User: The target is a bacterial nucleotidyltransferase domain-containing protein.

Target sequence: MTMLIQVDEHLATQEITPELLDYIVQKIVREINPQKIILFGSRARGDFRPDSDIDLFIVYDGEEPNRTVLRRLGHLLWGYPFGVDMIVNKPEQVRQNLEGRNPLYLYHIFQDGMVLYERR

Starting minibinder: FKEFAHALFGEDDGYIDYLFARSVRKFLEALERALRREFGELSDEEVERIISETRDALWDVFNELMQ

Here is the predicted structure of the unmutated complex.
Amino acid sequence: MTMLIQVDEHLATQEITPELLDYIVQKIVREINPQKIILFGSRARGDFRPDSDIDLFIVYDGEEPNRTVLRRLGHLLWGYPFGVDMIVNKPEQVRQNLEGRNPLYLYHIFQDGMVLYERR
Amino acid sequence: FKEFAHALFGEDDGYIDYLFARSVRKFLEALERALRREFGELSDEEVERIISETRDALWDVFNELMQ
Repeated sequence: MTMLIQVDEHLATQEITPELLDYIVQKIVREINPQKIILFGSRARGDFRPDSDIDLFIVYDGEEPNRTVLRRLGHLLWGYPFGVDMIVNKPEQVRQNLEGRNPLYLYHIFQDGMVLYERR
Repeated sequence: FKEFAHALFGEDDGYIDYLFARSVRKFLEALERALRREFGELSDEEVERIISETRDALWDVFNELMQ
């Protein structure tokens, strides 16, 4: 486990529970106010191992570049006993990927994915 | 570099950034293990500083390459 100057003790666990996922989601929501967060990958499909990474797809409609947001989220969420990897799209990118029939977006994110958060 | 990344992984910068970020995360985890194994005298604060500086350097390089 990477030692962090300001450790978030709620994240200091190897057990990936619905409660941990909700905590991670709320931490992201407070940090960047996204439009939507979708769980994808093995944990959304149900074929995960206990140590499988958490894959999140984030729809971010704010003003900052997506790469800047992703870097900031890594500062927030890396260094704990679980792995979190994220894709960040603006809403327009989501539309473009779906219209272009990108298989990642059609099947792995939007068909097999589980919406964890959607802004009202 | 940007053109090369697009040739290999498509023009979806969100997915390209995800692949880079995942690689950085896994590299930093391995680096931390190596530091603690090979330099046991380093304090937790010293290890964190090295990890943090390395993370920032990797992101700075990636941003420059994707310009």

Advisor: All structures and binding outcomes here are predictions from modeled complexes, not measurements.

User: Can the first round's changes, E53Y and W59F, be regarded as beneficial?

Advisor: Yes, they are predicted to be beneficial. On binder helix 3, Phe59 rests against the target's Arg67, Leu70 and Arg71 as tryptophan did, so a smaller ring appears sufficient. Position 53 has no steady contact before or after. The target's Trp78 trades binder residues 21, 24 and 25 for Glu29 and Ile51. Neither change can be credited alone, and both enter the template, the best design so far.

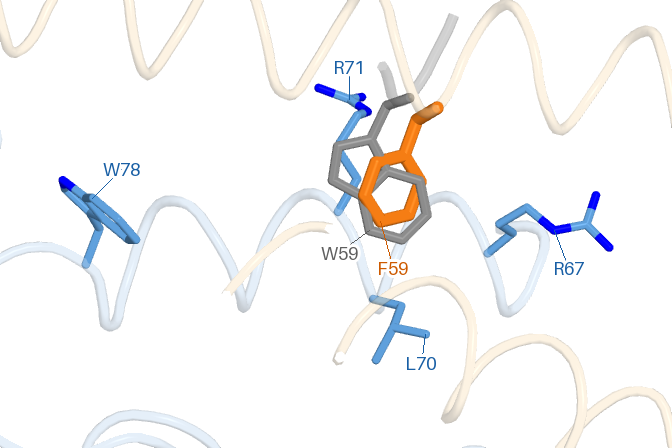
W59F beside target Arg67, Leu70, Arg71 and Trp78, with the old side chain gray, the new one orange and target residues blue. The close-ups each come from a single predicted structure, whose polar contacts are dashed; the discussion ignores those that don't recur across predictions.

User: If the template carried R22V and E45Y, would binding get stronger?

Advisor: No, it is predicted to weaken. Val22, on helix 2, still touches the target's Asp85 but lacks arginine's positive charge. Tyr45, on helix 3, lies against target Thr2 and Ile5, where glutamate only grazed Met3. Trp78 returns to its earlier binder partners. The template stays.

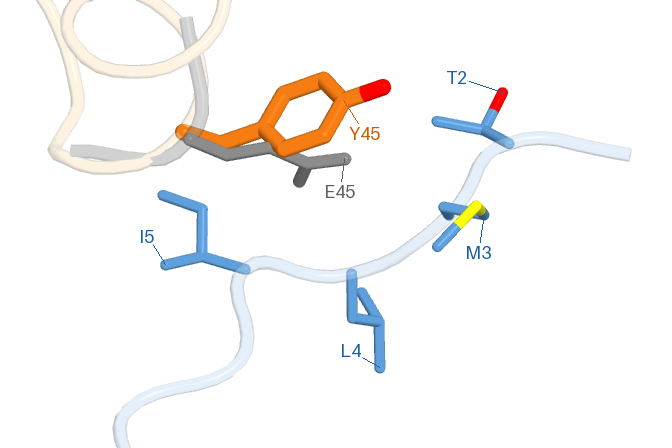
E45Y with target Thr2, Met3, Leu4 and Ile5.

User: Compared with the template, does the R22Y and E45N version bind better?

Advisor: No, predicted binding declines. Tyr22 keeps the contact with target Asp85, Asn45 meets target Leu4, and Trp78 shifts back again. Both rounds remove the binder's Arg22, suggesting that its charge matters beside the acidic Asp85.

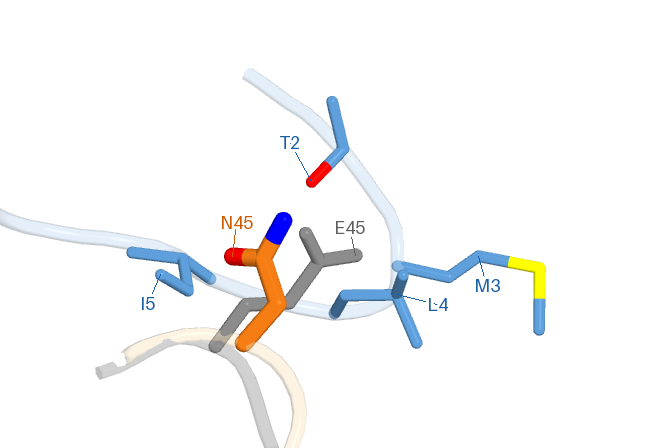
E45N with target Thr2, Met3, Leu4 and Ile5.

User: What is the expected outcome of R25M and D56E?

Advisor: Probably greatly diminished binding, with no reliable placement of the binder. Its Arg25 formed salt bridges with target Asp53 and Asp85, which neutral methionine cannot do. Its Asp56 engaged target Arg71 and His75, and glutamate keeps that charge but reaches farther. Either change could be responsible.

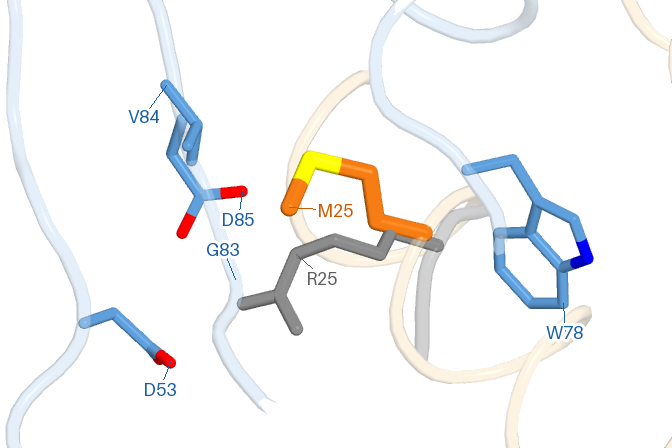
R25M, laid onto the template's pose, with target Asp53, Trp78, Gly83 and Asp85.

User: Can A21V with F59D be considered beneficial?

Advisor: No, the pair is predicted to be highly detrimental. Asp59 gains a salt bridge with target Arg71 but gives up the ring's packing on Arg67, Leu70 and Arg71. Val21, on helix 2, only brushes Leu70, which alanine sat against. A charge pair seems a poor substitute for covering this partly nonpolar surface.

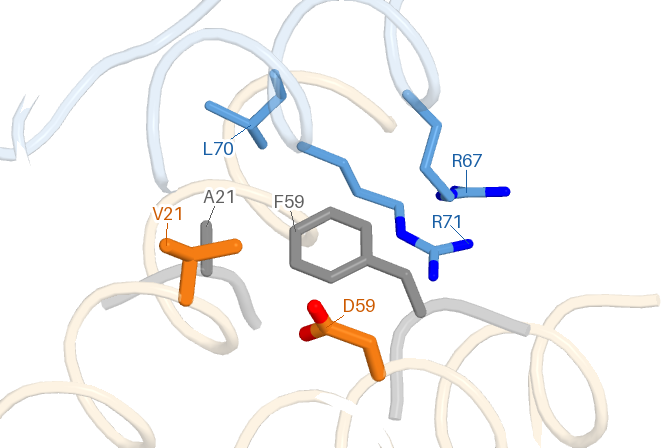
F59D and A21V with target Arg67, Leu70 and Arg71.

User: Would E45M and F59Y strengthen binding?

Advisor: No, predicted binding stays about the same, so the template is kept. Tyr59 covers the same three target residues as phenylalanine, suggesting that the ring matters and the hydroxyl is tolerated. Met45 finds no lasting contact.

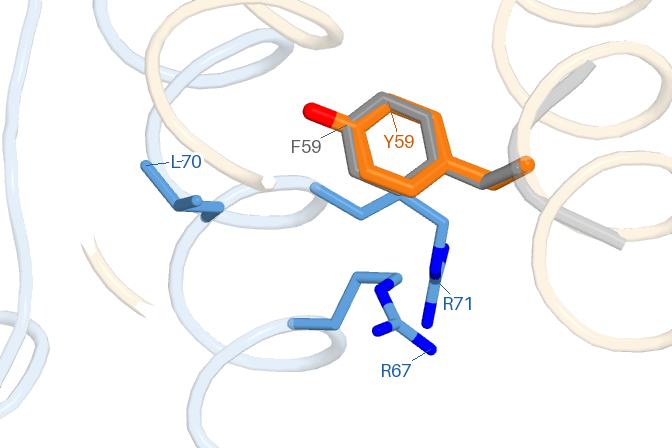
F59Y with target Arg67, Leu70 and Arg71.

User: Does the Y18K and S52D version improve on the template?

Advisor: No, predicted binding declines sharply, and the binder sits differently. On helix 2, Tyr18 hydrogen-bonded to target Asp55 and lay over the strand residues Asp85, Met86 and Ile87. Lys18 instead pairs with Asp85, bonds to the Met86 backbone and touches Leu70 and Trp78. On helix 3, Asp52 meets target Val7, whereas serine bonded to His75. The new contacts apparently fail to replace the old ones.

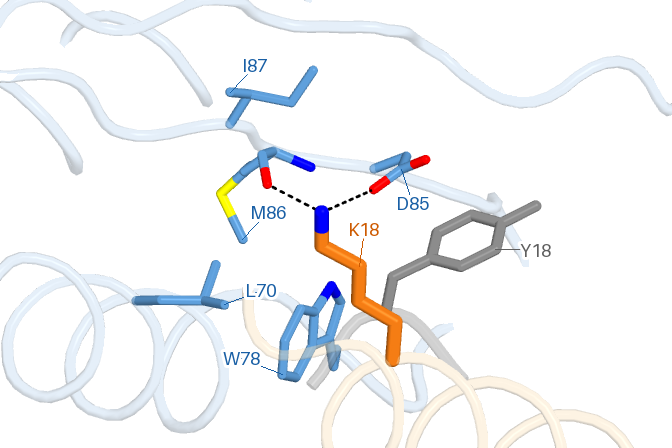
Y18K, with the old binder laid onto the new pose, beside target Leu70, Trp78, Asp85, Met86 and Ile87.

User: What should I expect from D17S and Y53M?

Advisor: Probably much weaker binding, and no convincing complex emerges. Asp17, on helix 2, formed a salt bridge with target Arg67, whereas the binder's Tyr53 had no stable contact. Losing the negative charge is the likelier cause, though it is not isolated.

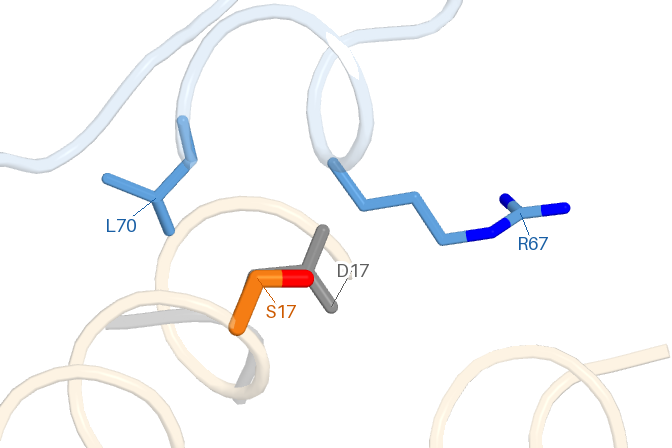
D17S with target Arg67 and Leu70.

User: Are E45M and E48F beneficial?

Advisor: No, they are predicted to be inconsequential and are not kept. Met45 again has no steady partner. Phe48, on helix 3, retains glutamate's contact with target Leu4 and adds Trp78, but extra packing at this edge seems to bring little.

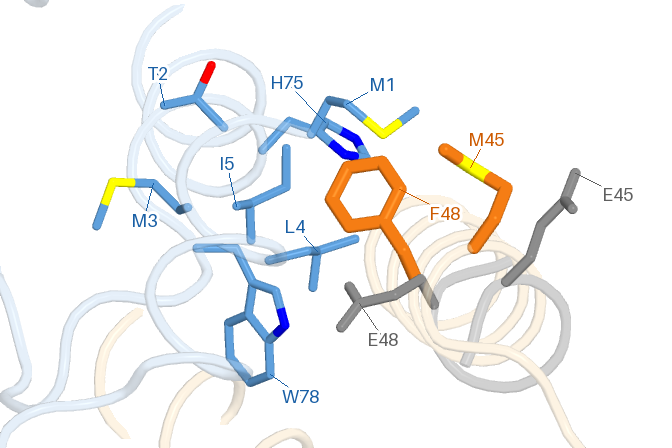
E48F and E45M with target Met1 through Ile5, His75 and Trp78.

User: If the binder carried Y18H and F59L, would it bind more strongly?

Advisor: No, it is predicted to weaken greatly, with no dependable binding position. Histidine may be too short to reproduce Tyr18's bond to target Asp55. Leucine is nonpolar but lacks the flat face that Phe59 lays against the target's arginines. Their effects cannot be separated.

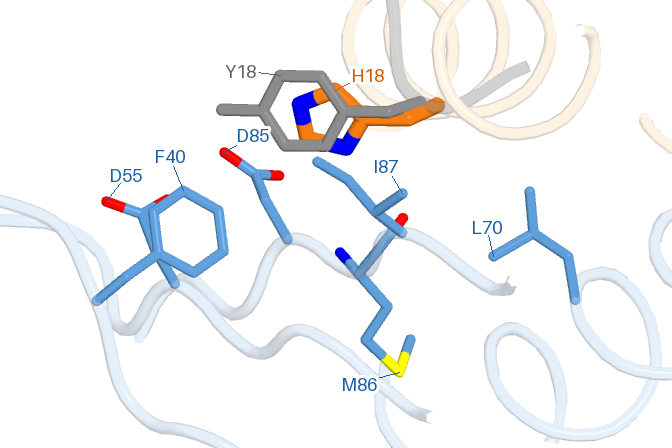
Y18H with target Phe40, Asp55, Leu70, Asp85, Met86 and Ile87.

User: Against the template, is binding improved with R55K and F59I?

Advisor: No, predicted binding falls steeply, and the binder's placement is uncertain. Its Arg55, on helix 3, lay along target Gly74 and His75 and hydrogen-bonded to the latter. Lysine keeps the charge but loses arginine's flat tip. Isoleucine removes the ring at binder position 59, a loss shared with two other poor variants.

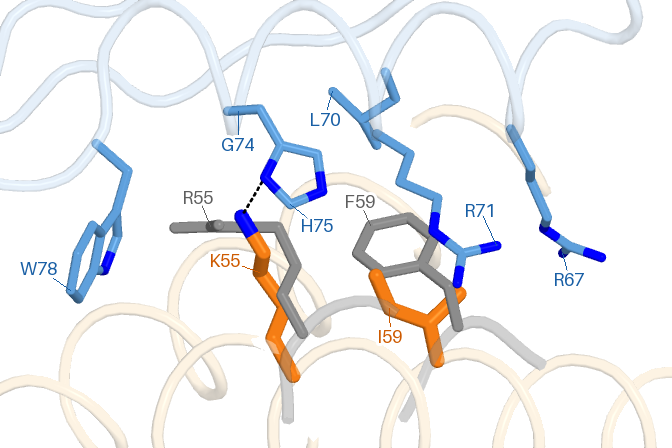
R55K and F59I with target Arg67, Leu70, Arg71, Gly74 and His75.

User: What is the expected result of A21L and R55M?

Advisor: Probably unchanged binding, so the template stands. Leu21 touches target Leu70 as alanine did. Met55 preserves the packing on Gly74 and His75 without the hydrogen bond, suggesting that this position needs surface contact more than charge.

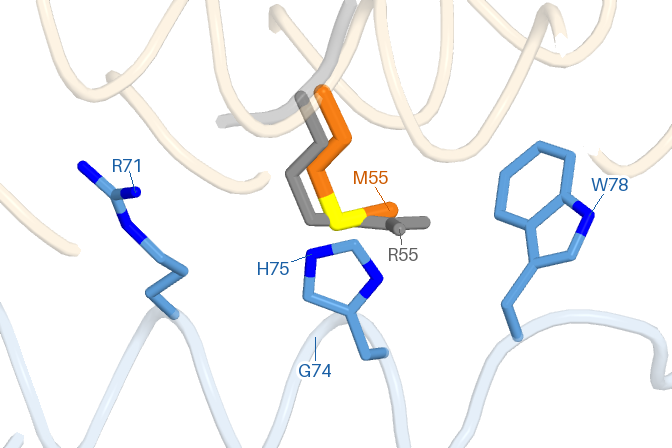
R55M with target Arg71, Gly74, His75 and Trp78.

User: Can A21S and E29N be counted as beneficial?

Advisor: No, they are predicted to be detrimental. Ser21 touches target Leu70 and Trp78, placing a polar group in nonpolar surroundings. Asn29, on helix 2, loses glutamate's contact with Trp78 and just skims Gly79, while the binder's Ile51 also leaves Trp78. Either change may contribute.

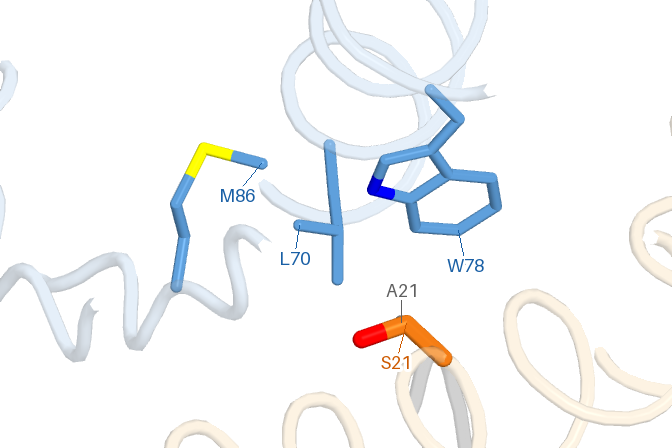
A21S with target Leu70, Trp78 and Met86.

User: Would binding get stronger with A21H and R22T?

Advisor: No, it is predicted to weaken a great deal. His21 bonds to the backbone of target Leu70 and touches Trp78, and Thr22 bonds to Asp85. These new hydrogen bonds may not offset a bulky polar ring beside Leu70 and the loss of Arg22's charge.

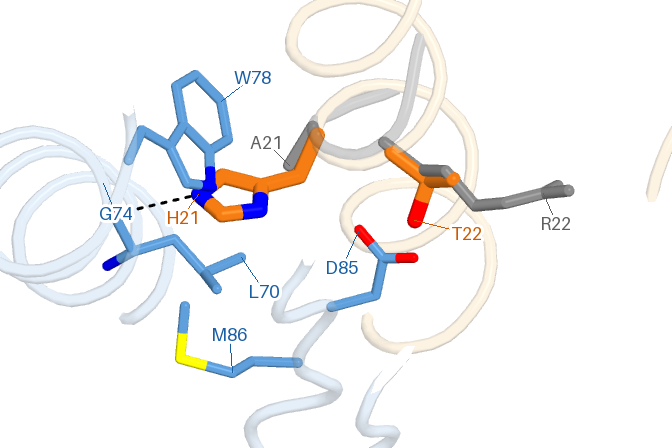
A21H and R22T with target Leu70, Gly74, Trp78, Asp85 and Met86.

User: Does the R22L and I51F version bind better than the template?

Advisor: No, predicted binding drops sharply. Leu22 still meets target Asp85 but is another uncharged replacement. On helix 3, Phe51 loses isoleucine's contact with target Trp78, as do the binder's Leu28 and Glu29. The larger ring may disturb that cluster.

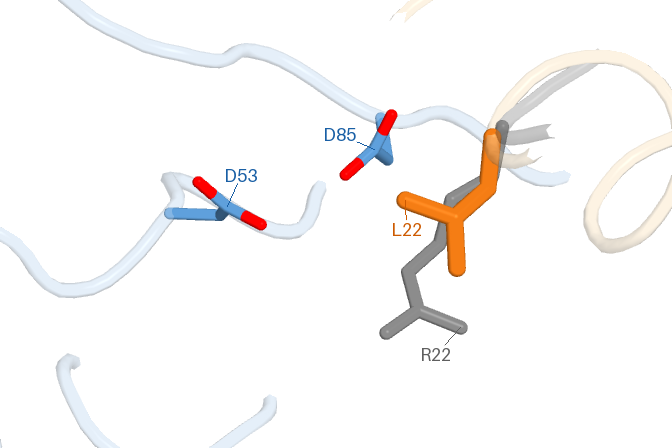
R22L with target Asp53 and Asp85.

User: What outcome is expected for A5L and R55Y?

Advisor: Probably improved binding, and both changes join the template. Tyr55 keeps the packing on target Gly74 and His75, extends it to Arg71, and hydrogen-bonds to the Arg71 backbone instead of His75. A flat ring plausibly suits the surface that glycine leaves open. Position 5, on helix 1, has no steady target contact either way, so Tyr55 is the likelier contributor, although Leu5 could help indirectly.

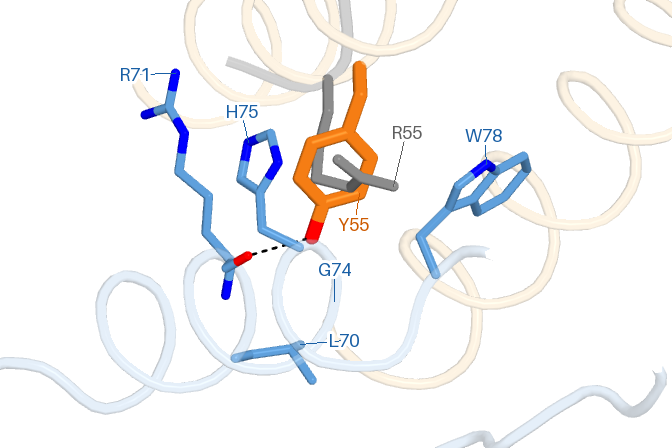
R55Y with target Leu70, Arg71, Gly74, His75 and Trp78.

User: Can D17N and S52K be regarded as beneficial?

Advisor: No, they are predicted to be severely detrimental, leaving no trustworthy pose. Asn17 resembles aspartate in shape but cannot form its salt bridge with target Arg67, echoing the serine variant. The binder's Ser52 only grazed target His75, though lysine there adds bulk and charge that could also interfere.

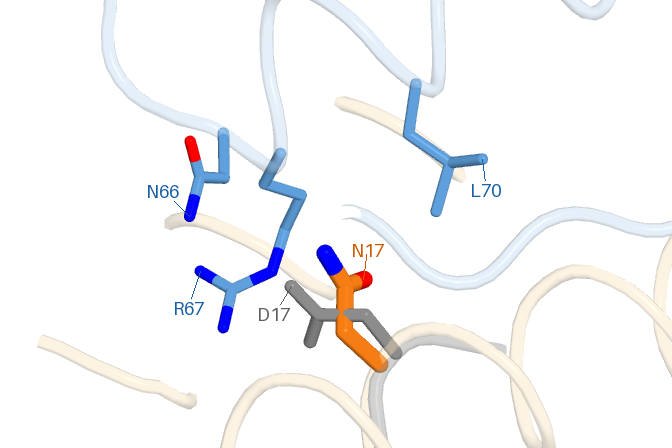
D17N, laid onto the template's pose, with target Asn66, Arg67 and Leu70.

User: Which design is best overall, and what does this target want?

Advisor: The best predicted binder carries A5L, E53Y, R55Y and W59F, and its modeled interface is confident.

Final sequence: FKEFLHALFGEDDGYIDYLFARSVRKFLEALERALRREFGELSDEEVERIISYTYDALFDVFNELMQ

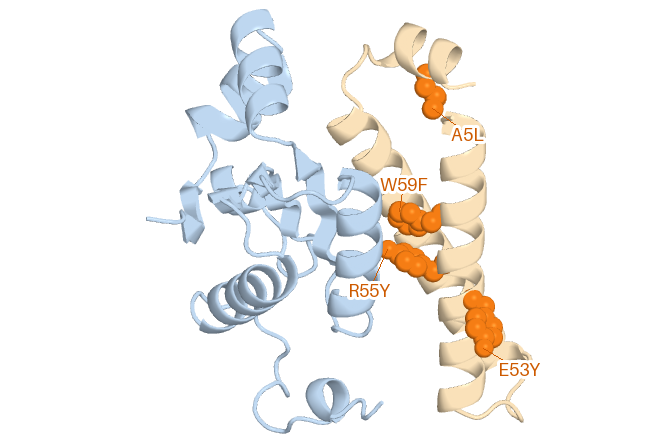
The final complex, with the target pale blue, the binder pale orange and side chains that differ from the start as orange spheres.

The predictions favor matching both of the target's charged patches. Binder Asp17, Asp56 and Asp60 face target Arg67 and Arg71, while binder Arg22, Arg25 and Lys26 face target Asp53 and Asp85.

They also favor aromatic rings at three binder positions: Tyr18 over the target's strands, Tyr55 against Gly74 and His75, and phenylalanine or tyrosine at 59 against Arg67 and Arg71. Alanine or leucine suits position 21, and binder Leu28, Glu29 and Ile51 surround target Trp78.

Changes always came in pairs, so single-residue lessons remain inferences. With that caveat, the predictions argue against removing the charge at binder positions 17, 22 or 25, replacing Tyr18, losing the ring at 59, putting polar groups at 21, or placing a charge at 52.